# Fitting a helical minibinder to a strand-rich face of acyl-CoA dehydrogenase

This site on an acyl-CoA dehydrogenase from Enterobacterales posed a mixed chemical problem. Its strands exposed aliphatic side chains, while acidic and amide groups lay close by, so a binder had to cover a nonpolar surface and also accommodate its polar neighbours. All structures and outcomes here were computed rather than measured, and real binding may differ.

Target sequence, possibly a single domain of the protein: MKKLIIVFLLTIGTAVHAGDYKKSNGILSIFPEPDLAKFSINASHGDGYGVCEIEGKAISIGAEKGLRNQWVYNDQSSTCAVVISEQKNGTMKVITDKCENYCGVTAIGSFDGDYRKQ

Starting minibinder, 85 residues: NKSKLSKKELLELVQKFVLALVKERKDEVPSPEEIDILFKQVVFYLKEQGLLETPTEEDVKEAVKQQYEFGKQVIRLRKRLRKEQ

The binder met the target mainly through helices 1 and 3. Its Leu19, Phe70, Val74 and Leu77 lay against the strands, while its Arg76, Arg78, Arg80 and Arg82 paired with target carboxylates. Each trial was built on and compared with the baseline, meaning the best design up to that point.

## 1. D27Y

D27Y ranked far lower than the starting design and was dropped. Asp27, in a binder loop, had sat near the like-charged target Glu64, and tyrosine replaced that repulsion with a hydrogen bond. However, binder Lys23 and Arg78 stopped packing against target Ile61, with Lys23 bonding to its backbone instead. The lost packing may have outweighed the electrostatic relief.

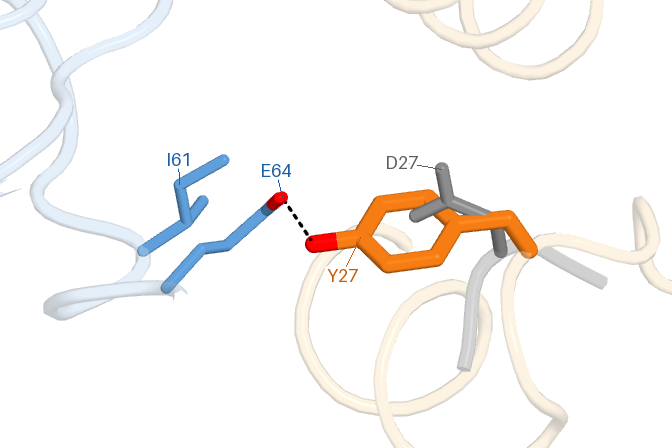
D27Y, with the old side chain in gray, the new one in orange, and target Ile61 and Glu64 in blue. Throughout, dashed lines are the polar contacts of just the one model drawn; the text follows the consensus of the predictions, so the two can differ.

## 2. R80M

R80M was predicted to be neutral, leaving the baseline unchanged. On helix 3, methionine preserved the arginine's contact with target Ile95 but gave up its salt bridge to target Asp112. That ion pair apparently contributed little.

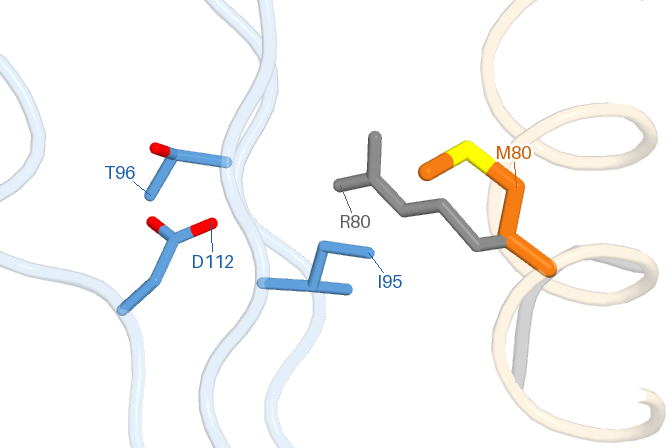
R80M beside target Ile95, Thr96 and Asp112.

## 3. Q66F

Q66F ranked higher and became the baseline. The helix 3 glutamine had touched and hydrogen-bonded to target Gln76, whereas phenylalanine lay across the target loop at Asn74, Gln76 and Ser78. Broader packing probably repaid the lost hydrogen bonds, even though binder Phe70 lost contact with target Ala81. A polar loop can still offer useful surface to an aromatic ring.

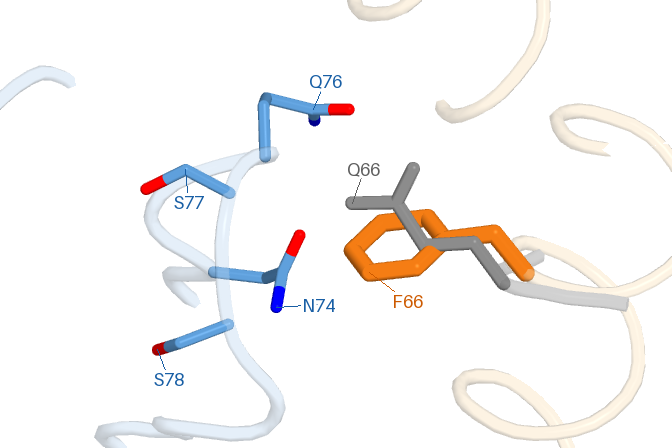
Q66F with target Asn74, Gln76, Ser77 and Ser78.

## 4. R80E

R80E was predicted to be tolerated, ranking about level with the baseline, and was not retained. Glutamate kept neither the arginine's packing against target Ile95 nor its pairing with target Asp112. Together with the methionine result, this suggested that the interface depended little on binder position 80.

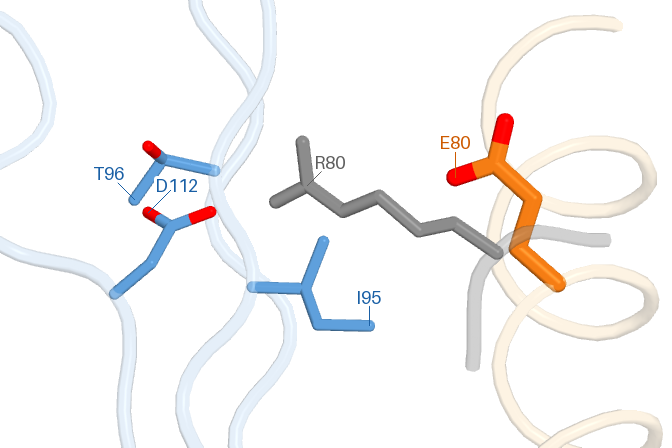
R80E near target Ile95, Thr96 and Asp112.

## 5. Q15M/K23S/R78V

Q15M/K23S/R78V was inferior by the score and was set aside. On helix 1, Met15 rested against target Ile59 and Gln76 without the glutamine's hydrogen bond, and Ser23 only grazed target Ile61, which lysine had covered. On helix 3, Val78 lost the arginine's hold on target Ile61, Glu64 and Gln70, including a salt bridge and a hydrogen bond. Shorter reach was a plausible cause, but no single substitution could be blamed.

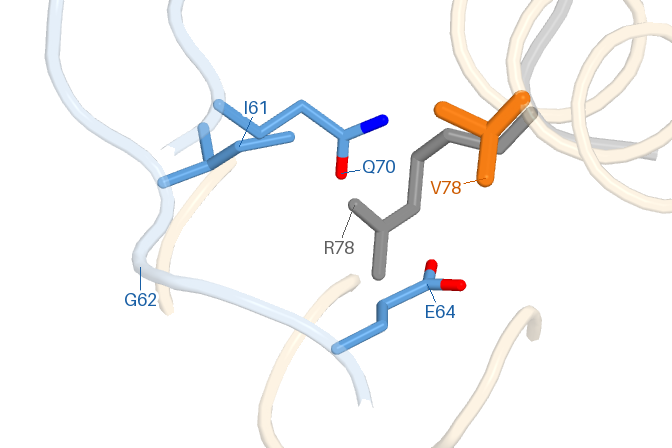
R78V with target Ile61, Gly62, Glu64 and Gln70.

## 6. V74N

V74N was predicted to be strongly deleterious and was discarded. Asparagine still met target Val72 from helix 3, but placed an amide against a nonpolar side chain, probably shedding water without compensation. Despite some new packing nearby, binder Arg78 also lost its hydrogen bond to target Gln70, and binder Phe66 left target Asn74.

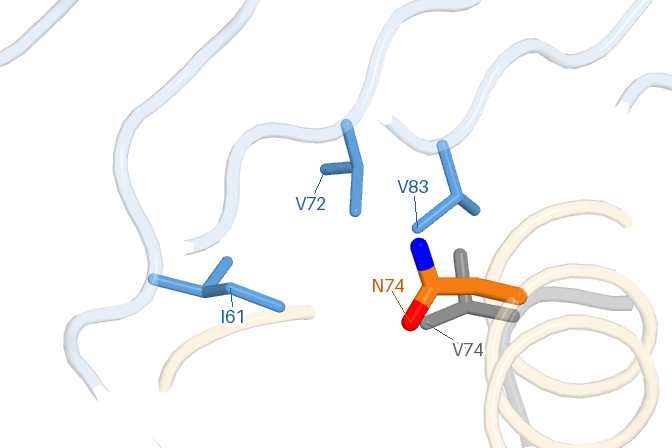
V74N among target Ile61, Val72 and Val83.

## 7. F70S

With F70S, the design ranked far below the baseline, which stood. The helix 3 phenylalanine had spanned target Val72, Tyr73 and Asn74. Serine offered only a hydrogen bond to target Asn74, a residue that binder Phe66 no longer reached. The small polar group was apparently a poor replacement for the ring's broad surface.

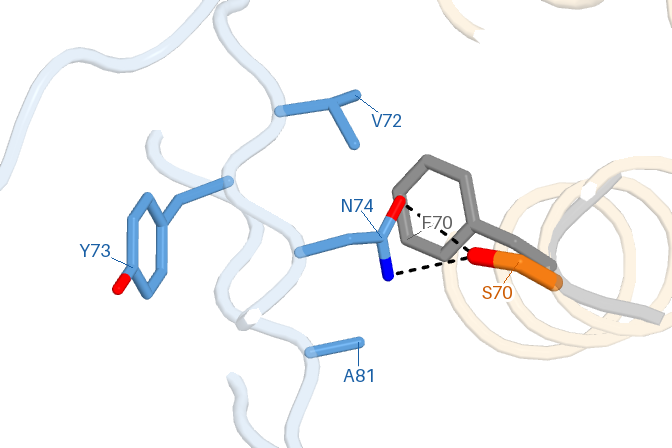
F70S facing target Val72, Tyr73, Asn74 and Ala81.

## 8. R78E/L81K/Q85Y

R78E/L81K/Q85Y was predicted to be highly damaging and was not kept. Binder Glu78 still hydrogen-bonded to target Gln70, but faced target Glu64 with a like charge in place of a salt bridge. Binder Lys81 kept the leucine's contacts with target Lys93 and Ile95 but not Val83, and the terminal Tyr85, like the glutamine before it, hardly reached the target. Charge reversal was the likeliest cause, although it was not tested alone.

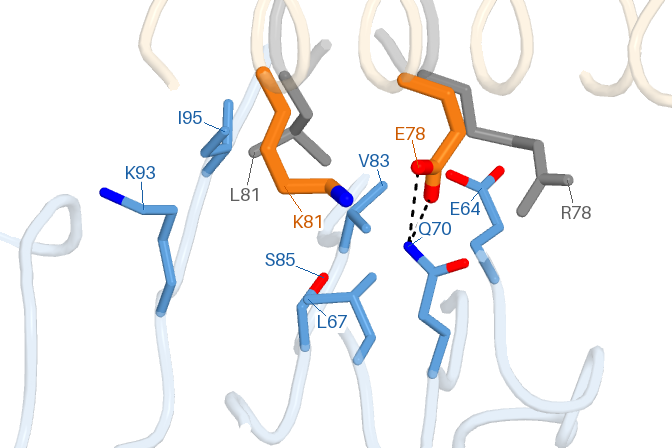
L81K and R78E with target Glu64, Leu67, Gln70, Val83, Ser85, Lys93 and Ile95.

## 9. K8R

K8R was superior by the score and joined Q66F in the baseline. Neither lysine nor arginine made a persistent target contact from this helix 1 position in this comparison. Elsewhere, binder Phe70 regained target Ala81, while binder Gln15 lost its hydrogen bond to target Gln76. These shifts did not clearly explain the gain.

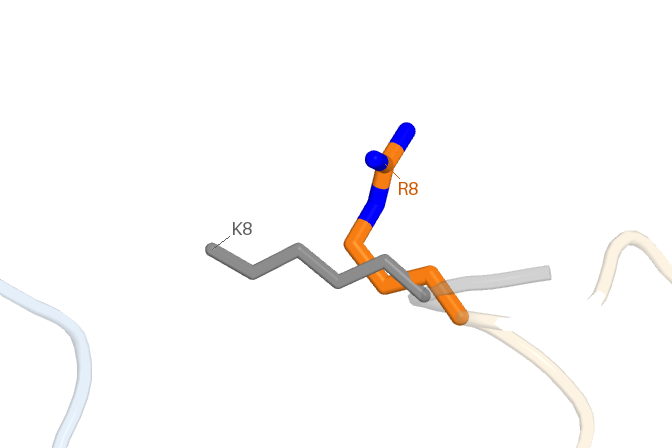
K8R, with no target residue close enough to be drawn.

## 10. Q15F

Q15F ranked much lower and was rejected. Binder Gln15 had only skimmed the target in this baseline, whereas phenylalanine settled against target Ile59, Val72 and Asn74. Binder Lys16 gained packing and a salt bridge to target Asp35, while binder Glu84 lost its bridge to target Lys93. The contacts, mostly gains, did not account for so large a drop.

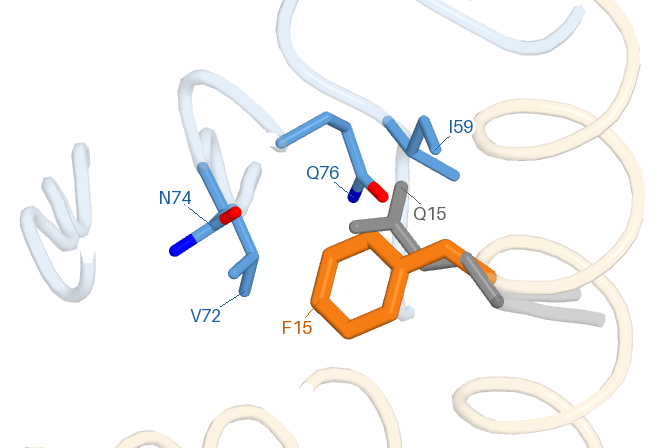
Q15F beside target Ile59, Val72, Asn74 and Gln76.

## 11. R76N

R76N was predicted to be deleterious, so arginine stayed. The helix 3 arginine had formed a salt bridge with target Asp97, and the shorter, neutral asparagine found no lasting partner. New hydrogen bonds from binder Arg8 and Gln15 to the target loop apparently did not compensate. This ion pair seemed to matter more than the one at binder position 80.

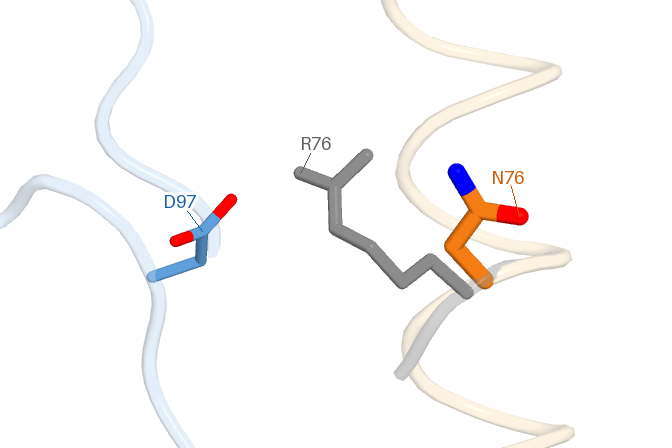
R76N opposite target Asp97.

## 12. Q67M

By the score, Q67M was far inferior, and the baseline held. Gln67 on helix 3 had hydrogen-bonded to target Gln76, while methionine made no stable contact. Binder Phe70 also lost target Tyr73 and Ala81, and binder Glu84 lost its salt bridge, although other contacts formed. The glutamine may have helped seat the helix against the loop.

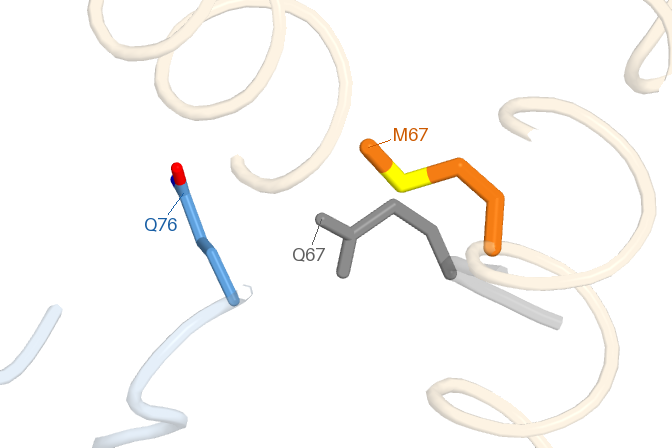
Q67M next to target Gln76.

## 13. L77H

L77H ranked far lower and was not carried forward. From helix 3, histidine touched target Val83, Ile95 and Asp97 just as leucine had, so the contact pattern offered no explanation. A flat, polar imidazole probably suited this largely aliphatic patch less well than a branched hydrocarbon.

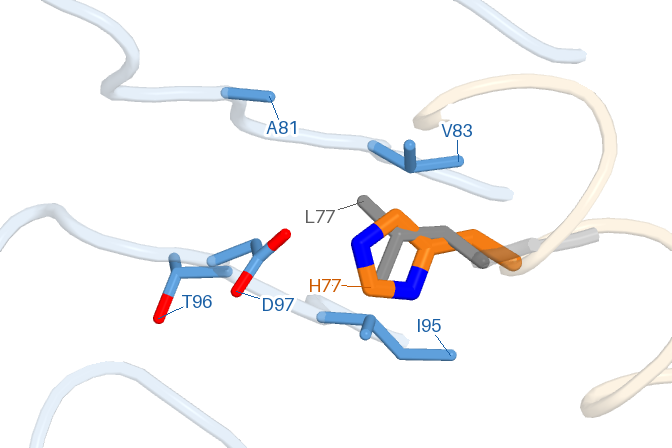
L77H among target Ala81, Val83, Ile95, Thr96 and Asp97.

## 14. L11V

L11V was predicted to be damaging, and leucine was retained. Both side chains reached target Gln76 from helix 1, but with valine, binder Gln67 lost its hydrogen bond to that residue. The longer leucine may have supported this bond, whose loss had also accompanied the drop with Q67M.

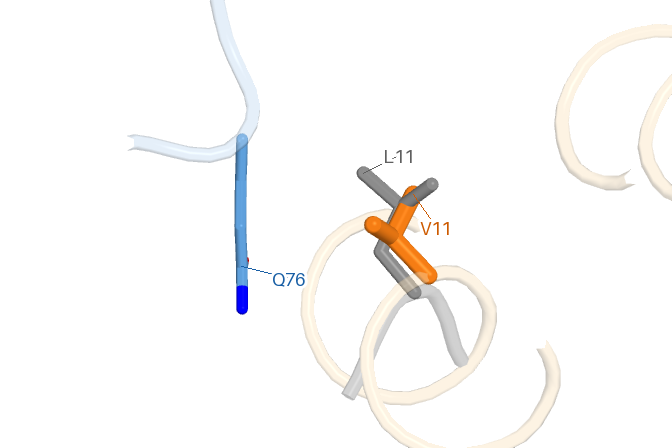
L11V alongside target Gln76.

## 15. K16G/K26G/L81V

K16G/K26G/L81V was predicted to be advantageous, and all three substitutions entered the baseline. Binder positions 16, in helix 1, and 26, in a loop, had no consistent target contact as either lysine or glycine. On helix 3, Val81 maintained the leucine's packing against target Lys93 and Ile95. The contacts left the gain unexplained, and no substitution could be credited individually.

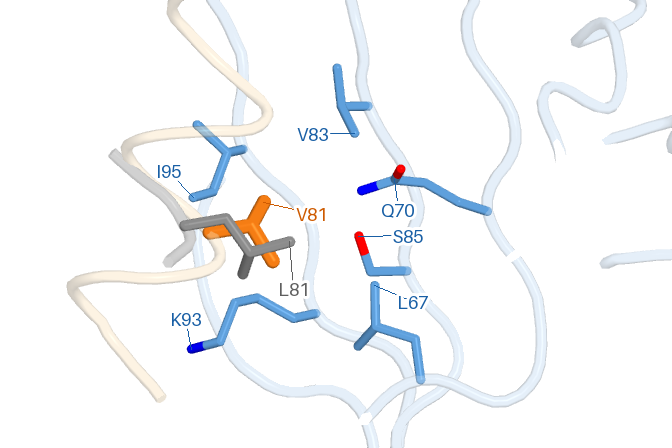
L81V with target Leu67, Gln70, Val83, Ser85, Lys93 and Ile95.

## 16. R8N/Q67T/Q73K

R8N/Q67T/Q73K ranked far lower and was discarded. The variant could not be placed reliably on the target, so its contacts were unknown. In the baseline, binder Arg8 had hydrogen-bonded to the backbone of target Asp75, binder Gln67 to target Gln76, and binder Gln73 to target Asp97 and the Thr79 backbone. Disturbing these anchors together may have unseated the binder, but their separate effects could not be resolved.

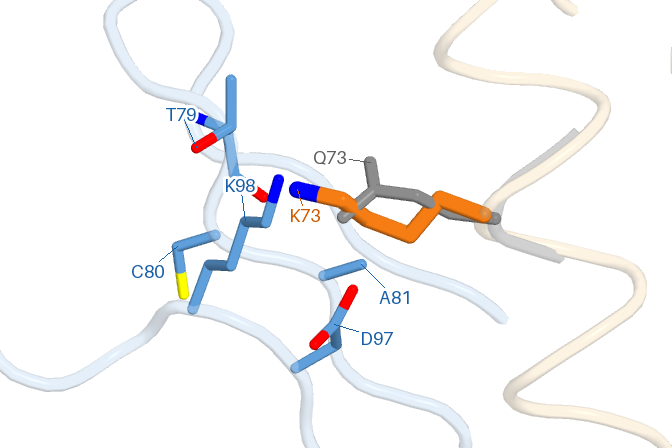
Q73K, with the variant laid onto the earlier design's pose, near target Thr79, Cys80, Ala81, Asp97 and Lys98.

## The resulting design and the target's preferences

The best design came from trial 15 and carried K8R/K16G/K26G/Q66F/L81V. It ranked far higher than the start, and its interface was predicted with confidence.

Final sequence: NKSKLSKRELLELVQGFVLALVKERGDEVPSPEEIDILFKQVVFYLKEQGLLETPTEEDVKEAVKFQYEFGKQVIRLRKRVRKEQ

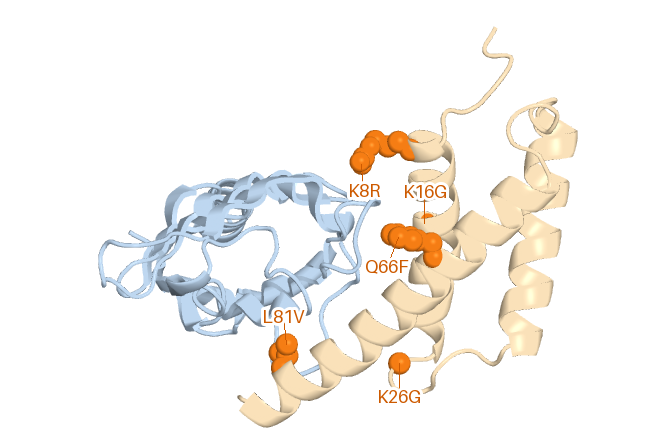
The final complex, with the target in pale blue, the binder in pale orange, and side chains that differ from the start as orange spheres.

The predictions favored a nonpolar core on binder helix 3: an aromatic ring at position 70 and aliphatic side chains at 74 and 77, covering the target strands around Val72 and Val83. A polar replacement at each was predicted to be very costly. At binder position 66, phenylalanine was preferred to glutamine against the target loop.

Around that core, the predictions favored specific partners: binder Gln67 and Leu11 at target Gln76, and binder Arg76 at target Asp97. Arginine was also preferred to lysine at binder position 8. Support for binder Arg78 facing target Glu64, and for binder Gln73, came only from combined substitutions and was less certain. Binder position 80 was permissive, and valine was accommodated at 81.

The predictions argued against polar groups in the core, shortened anchoring side chains and, more tentatively, a carboxylate at binder position 78. They also disfavored phenylalanine at binder position 15 and tyrosine at 27, despite the new contacts those rings made.